# Shaping a nanobody against a ribonuclease P protein

The target is the ribonuclease P protein component from the Nitrospinae/Tectomicrobia group.

Target sequence: MRIRRGAEFALVLRKGRKRGNPLFTLHILRTEGAAVRLGVIASRGAGGAVQRNRAKRLLREAFRRLRPGLPPGLDMVAVAKRPLAEAGLSDVEGALRDALDRSGR

Starting nanobody sequence: EVQLVESGGGLVQAGGSLRLSCAASGFTVSDAPMGWYRQAPGKQRVVVASIFPDGITVYANSVKGRFTISRDNAKNTVYLQMNSLKPEDTAVYYCARLKGYFKSSIDSWGQGTQVTVSS

Computed backbone of the complex, before any changes:
Amino acid sequence: MRIRRGAEFALVLRKGRKRGNPLFTLHILRTEGAAVRLGVIASRGAGGAVQRNRAKRLLREAFRRLRPGLPPGLDMVAVAKRPLAEAGLSDVEGALRDALDRSGR
Amino acid sequence: EVQLVESGGGLVQAGGSLRLSCAASGFTVSDAPMGWYRQAPGKQRVVVASIFPDGITVYANSVKGRFTISRDNAKNTVYLQMNSLKPEDTAVYYCARLKGYFKSSIDSWGQGTQVTVSS
Repeated sequence: MRIRRGAEFALVLRKGRKRGNPLFTLHILRTEGAAVRLGVIASRGAGGAVQRNRAKRLLREAFRRLRPGLPPGLDMVAVAKRPLAEAGLSDVEGALRDALDRSGR
Repeated sequence: EVQLVESGGGLVQAGGSLRLSCAASGFTVSDAPMGWYRQAPGKQRVVVASIFPDGITVYANSVKGRFTISRDNAKNTVYLQMNSLKPEDTAVYYCARLKGYFKSSIDSWGQGTQVTVSS
């Protein structure tokens, strides 16, 4: 499930709770709907085209694995960092889980 | 030290109501996601309701419309108002502090309070 509109990305980036790690920054916004969605931003700072496409794929697959355990009503945006494209899927999944498990940090 | 102490359980006839309380110490209830969970005999402990720091609440389908989770920040207490109780609601009810958004990721449990609904 993806966030597809630029205004939706901007809202999550502006109002979402921010969680950082070496691979990406995750912004998390609670919503009223049932959907659990992830948008991925991979700018040129995250690497060349191949690296950016891999970063997006890794985050989306990690999210797919974690999504069943999440409550409804979450809009998230992950902003990829340069190391992400070289990470293994299990490391990305672990980082995403940790970001979603941190309360009040 | 984090402590969660549940109270308000008991025996009630079907159709009745109970209000559970969870007094918290060692942290502020509005700073963490909080939830009520229940465990029926021979079953796994499952989420009933959650309340998040932003005030948004989430309910299991089996209790929607009948149960209400709330909190009183001045008393540092989380509540579960249970209306229209059914025998199927019989369980030990636990208050929990969640690590984050995963409903299976709990960092602190209370001791539990028994709710028994007779037909």

Each outcome comes from scoring a predicted interface, so structures and outcomes alike are computed rather than measured.

## The binder's CDR2 and CDR3 loops

What does D54→E do in the binder's CDR2?

Result: Predicted affinity falls. D54 lies against target R30, but the mutant cannot be placed reliably on the target. Glutamate keeps the negative charge, so its extra length may be the difficulty.

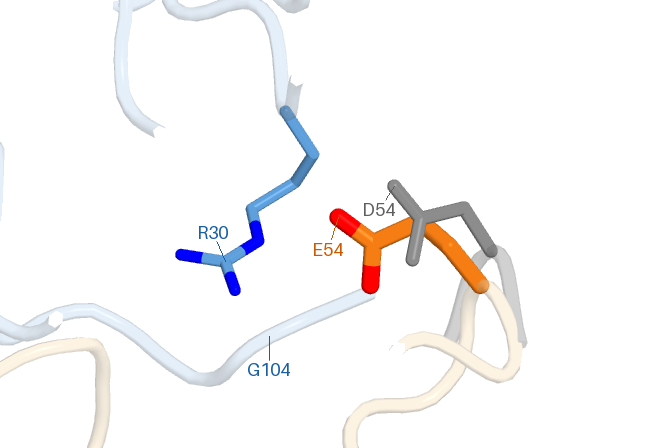
D54→E near target R30 and G104, with the old side chain gray, the new one orange and target residues blue. In every panel, a dashed line is a polar contact in that particular model; the text follows the consensus of the predictions, so the two can differ.

How does the binder respond to K99→R + S105→M in CDR3?

Result: This mutant scores below the start. Binder K99 rests on target D101 and shares a backbone hydrogen bond with target S103, while binder S105 hydrogen-bonds to D101. Methionine lacks serine's hydroxyl and arginine has a broader tip than lysine. Either could matter, and the mutant's structure is too uncertain to say.

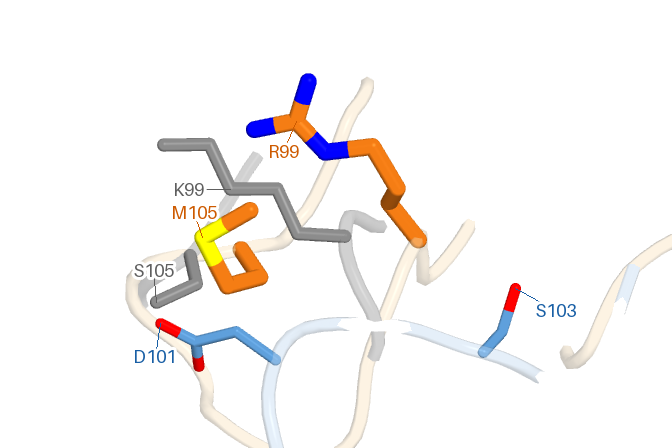
K99→R + S105→M near target D101 and S103.

What follows from F52→V + I56→E in CDR2?

Result: The modelled interface deteriorates. Both original side chains lean on target R30, and no dependable complex emerges without them. Arginine's long side chain can favor nonpolar company, which these substitutions may take away.

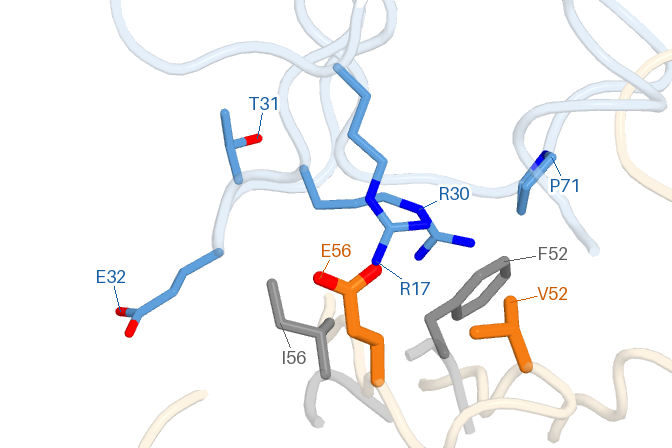
F52→V + I56→E near target R17, R30, T31, E32 and P71.

## CDR3 and the target's 69–72 loop

Where does V58→N + F102→L rank?

Result: It scores far above the start and becomes the working design. Binder N58 touches target P72, as valine did. Binder L102 keeps target G69, L70, R97 and L100 but gives up L66 and D101. Elsewhere, binder D54 gains a salt bridge to target R30, and binder Y101 stops packing against target L100. The smaller leucine may let the loops settle differently, though neither substitution is tested alone.

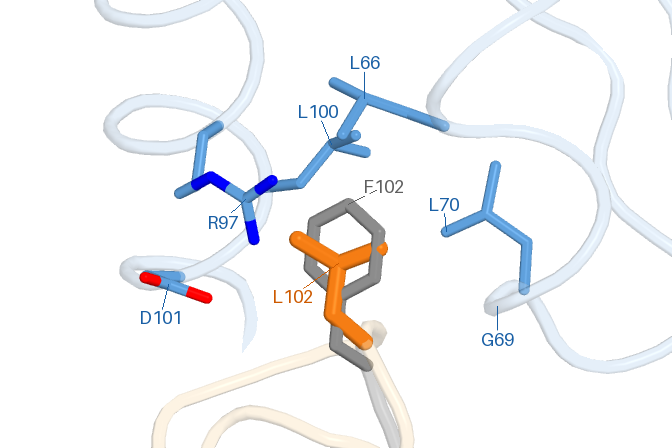
F102→L among target L66, G69, L70, R97, L100 and D101.

What happens next door with Y101→I?

Result: Predicted affinity falls sharply. Binder Y101 spans target I28, R30, P71, L74 and S103, with a backbone hydrogen bond to L100. The mutant has no trustworthy placement, perhaps because a short, branched side chain cannot cover the same surface.

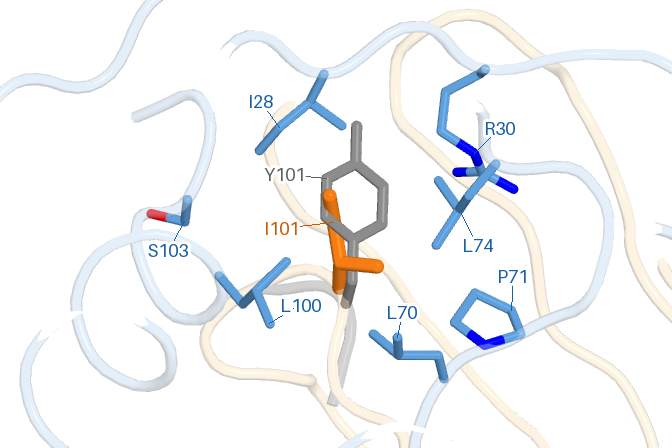
Y101→I among target I28, R30, L70, P71, L74, L100 and S103.

How does N58→T + K103→Y compare with the working design?

Result: The modelled interface improves, and both substitutions are carried forward. Binder T58 stays on target P72. Binder Y103 keeps lysine's packing and backbone hydrogen bond with target G69 and extends to L70 and P71, nonpolar residues that plausibly suit a ring. Binder P53 now meets target G104 and R105, binder K99 gains a backbone hydrogen bond to R105, and binder L102 leaves G69. The credit belongs to the pair.

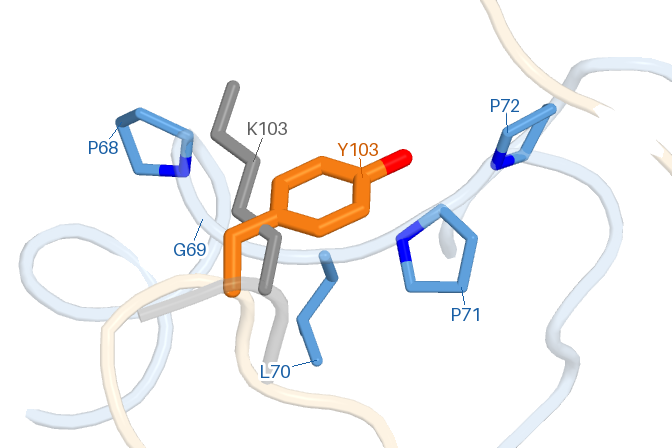
K103→Y beside target P68, G69, L70, P71 and P72.

What is the effect of a polar side chain, with Y101→Q?

Result: The mutant scores far below the working design. The tyrosine here contacts target R30, P71, L74, S103 and G104, whereas glutamine yields no convincing complex. A flexible amide is probably a poor replacement for that broad, flat surface.

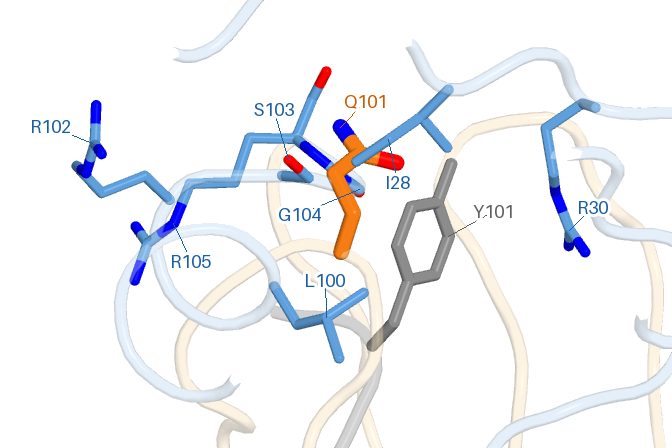
Y101→Q laid onto the earlier design's pose, near target I28, R30, L100 and R102 through R105.

And what of L102→F + Y103→V?

Result: There is a large fall in predicted affinity. Binder L102 sits against target L70, R97 and L100, and binder Y103 covers target G69 through P71; where their replacements sit is unresolved. Renewed bulk at 102, the missing ring at 103, or both could be responsible.

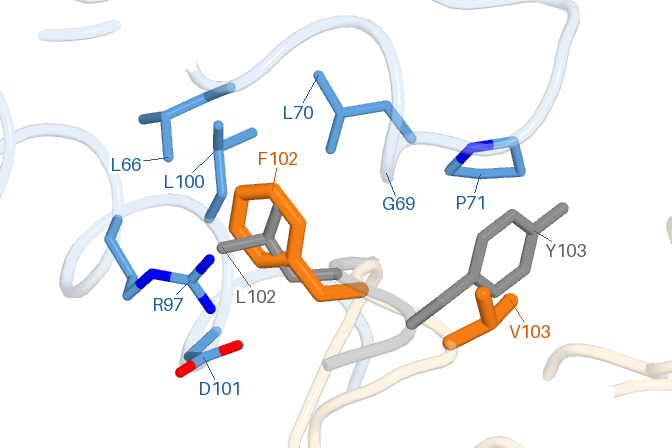
L102→F + Y103→V near target L66, G69, L70, P71, R97, L100 and D101.

## Around target R30, D101 and R105

What comes of exchanging two binder acids, D54→W + D107→Q?

Result: The modelled interface deteriorates. Tryptophan still rests on target R30 but cannot form D54's salt bridge, and glutamine only grazes target R105, D107's salt-bridge partner. Binder P53 and K99 also lose their contacts with the target's last residues. Lost charge pairing is a likely cause.

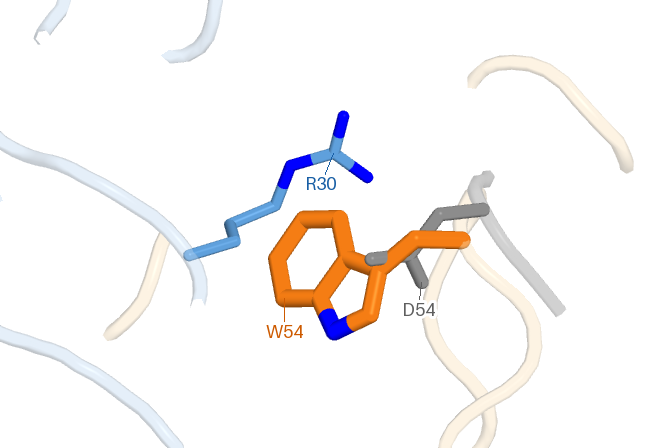
D54→W beside target R30.

How does K99→H + G100→N fare in CDR3?

Result: Predicted affinity falls steeply. Binder K99 contacts target D101 and R105, and binder G100 skims target L100, D101 and S103. The mutant's position is uncertain. Histidine may lack lysine's reach, or the loop may need glycine's small size and flexibility.

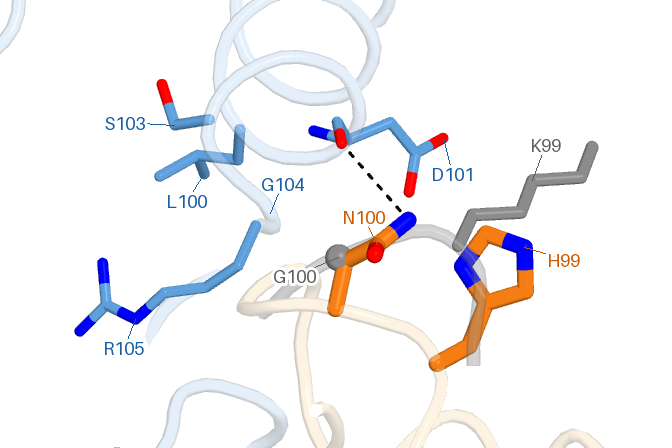
K99→H + G100→N near target L100, D101, S103, G104 and R105.

What does D54→Q do by itself?

Result: It scores below the working design. The salt bridge to target R30 gives way to faint contacts with target R17, G104 and R105, and binder S104 loses a hydrogen bond to target R97. Taken with the glutamate mutant, this suggests that both aspartate's charge and its short length matter.

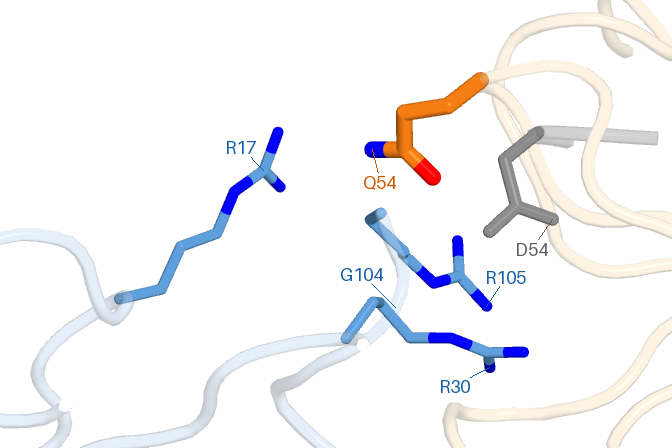
D54→Q near target R17, R30, G104 and R105.

What if CDR3 takes on new charges through G100→R + S105→E?

Result: The modelled interface deteriorates greatly. Binder G100 lies close to the target and binder S105 hydrogen-bonds to target D101, but the mutant finds no reliable arrangement. Arginine could crowd the loop, while glutamate could repel D101.

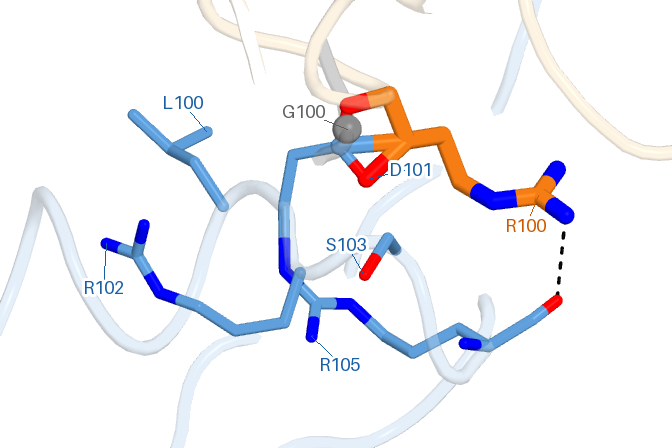
G100→R near target L100, D101, R102, S103 and R105.

Where does the single substitution K99→S land?

Result: It scores far below the working design. Serine hydrogen-bonds to the backbone of target D101, replacing lysine's packing there and its bond to target R105. Binder F52, G100 and L102 gain contacts, but binder P53 leaves target G104 and R105, and binder S104 loses its bond to target R97. The new contacts apparently do not repay those lost.

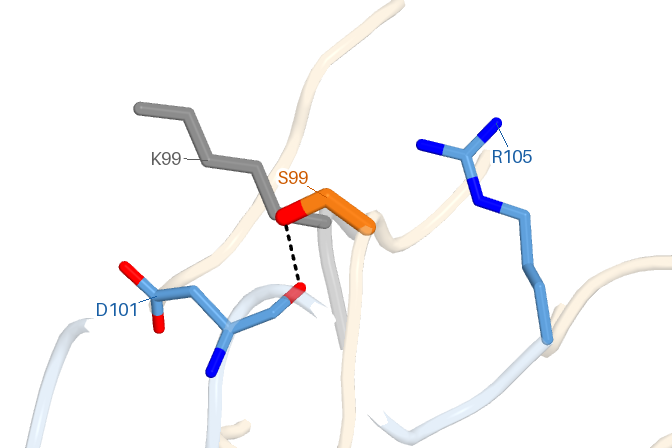
K99→S beside target D101 and R105.

How about P53→L + S105→A, one in each loop?

Result: Predicted affinity falls. Leucine touches target G104 and R105 as proline did, but alanine cannot keep serine's hydrogen bond to target D101. Binder P33 and G100 gain contacts, while binder S104 loses its bond to target R97. The missing hydroxyl is a plausible cost, as is losing proline's rigidity.

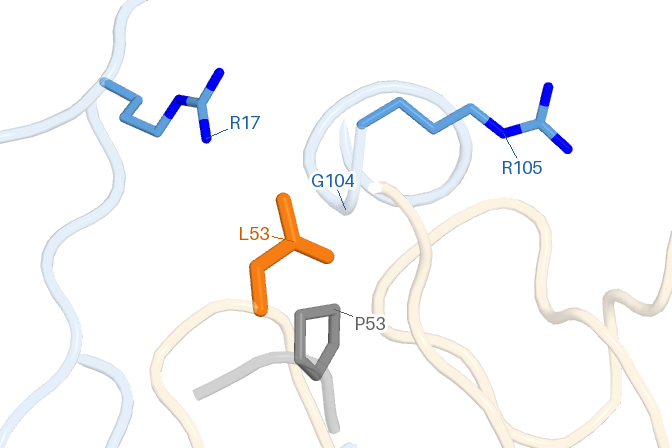
P53→L near target R17, G104 and R105.

## The aromatic positions around target R30 and P71

What does Y101→I do now that the binder carries T58 and Y103?

Result: The mutant scores below the working design. Isoleucine keeps the backbone bond to target L100 and contacts target I28, L70, P71 and L74, but misses the tyrosine's partners R30, S103 and G104. Binder Y103 also slips off target L70. Isoleucine seems to serve only the nonpolar side of this site.

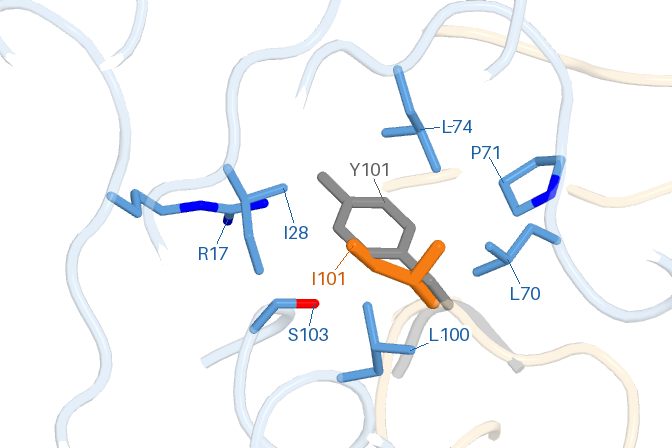
Y101→I among target R17, I28, L70, P71, L74, L100 and S103.

What is the outcome of Y101→F + D107→T?

Result: Predicted affinity falls a long way. Phenylalanine retains most of tyrosine's contacts, but threonine loses the salt bridge to target R105 and finds no lasting partner. Hydrogen bonds from binder K99 and S104 to target R105 and R97, respectively, also disappear. The lost acid may matter most, though tyrosine's hydroxyl could contribute.

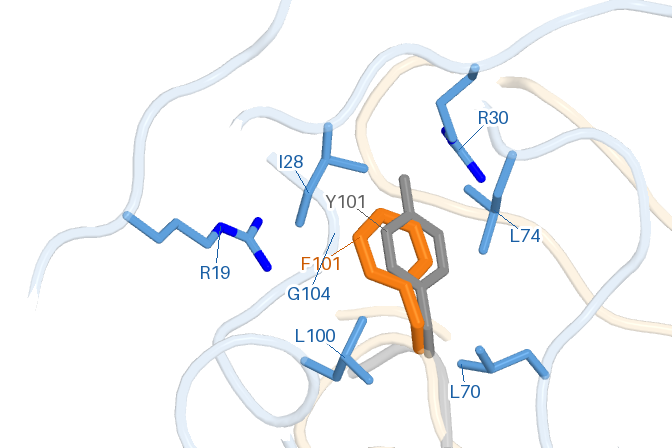
Y101→F among target R19, I28, R30, L70, L74, L100 and G104.

What does adding a hydroxyl through F52→Y change?

Result: Predicted affinity rises, and Y52 joins the working design. Phenylalanine in the preceding design rests on target P71, whereas tyrosine lies against target R30 and G104; binder P53 gives up G104. The polar-tipped ring may suit these neighbours better, although no new hydrogen bond from it explains the gain.

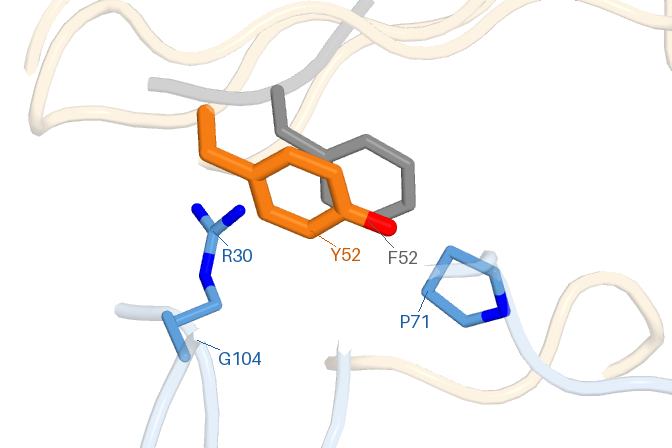
F52→Y near target R30, P71 and G104.

How does an acid behave at the same position, with Y52→E?

Result: The modelled interface deteriorates severely. Tyrosine's contacts with target R30 and G104 give way to a complex that cannot be modelled with confidence. Despite the nearby arginine, this position seems to need a ring more than a negative charge.

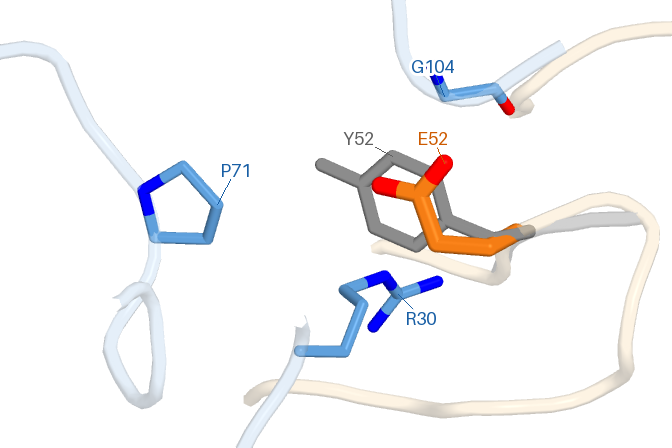
Y52→E laid onto the earlier design's pose, near target R30, P71 and G104.

What happens with L98→R + Y103→Q?

Result: This mutant scores far below the working design. Arginine loses leucine's slight contact with target R105. Glutamine keeps the backbone bond to target G69 but sheds the packing along G69, L70 and P71. Among other shifts, binder K99 trades its bond to target R105 for one to S103, and binder Y101 leaves target S103 and G104. The lost ring or repulsion between arginines could explain the drop.

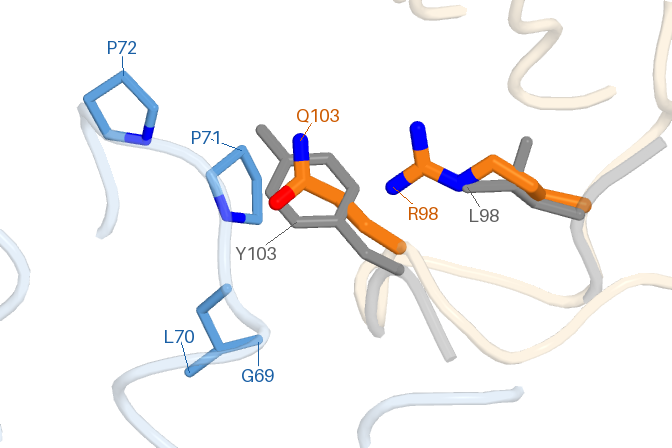
L98→R + Y103→Q, with target G69, L70, P71 and P72.

## The whole interface

The best design carries F52→Y + V58→T + F102→L + K103→Y relative to the start. It scores far above that start, and its interface is predicted with confidence.

Final sequence: EVQLVESGGGLVQAGGSLRLSCAASGFTVSDAPMGWYRQAPGKQRVVVASIYPDGITTYANSVKGRFTISRDNAKNTVYLQMNSLKPEDTAVYYCARLKGYLYSSIDSWGQGTQVTVSS

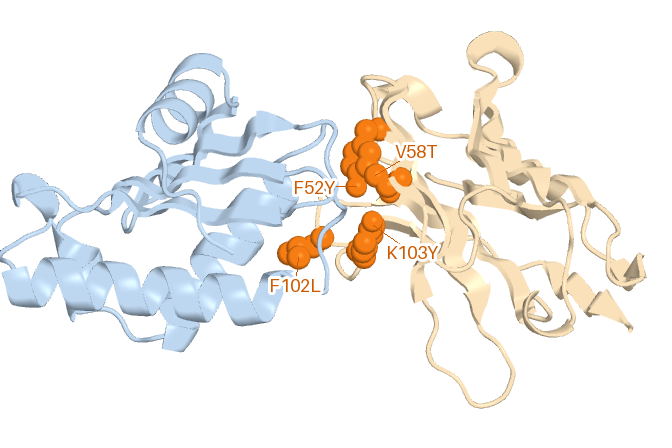
The final complex, with the target pale blue, the binder pale orange and side chains that differ from the start as orange spheres.

In CDR3, the predictions favor tyrosine at binder 101, spanning target I28, R30, P71 and L74 and hydrogen-bonding to R30. Beside it they favor leucine at 102, against target L70, R97 and L100, and tyrosine at 103, along target G69 through P71, though these two are tested only in paired substitutions. In CDR2, they favor surrounding target R30 with a ring at binder 52, a short acid at 54 and probably a nonpolar side chain at 56, while binder T58 rests on target P72.

Near the end of the target chain, the preferred binder has a long lysine at 99, glycine at 100, a small hydroxyl at 105 for target D101, and an acid at 107 for target R105; of these, only the lysine is tested alone. The predictions argue against removing the aromatic rings, neutralizing the salt-bridging aspartates, enlarging binder G100, or adding glutamate merely because a target arginine is near.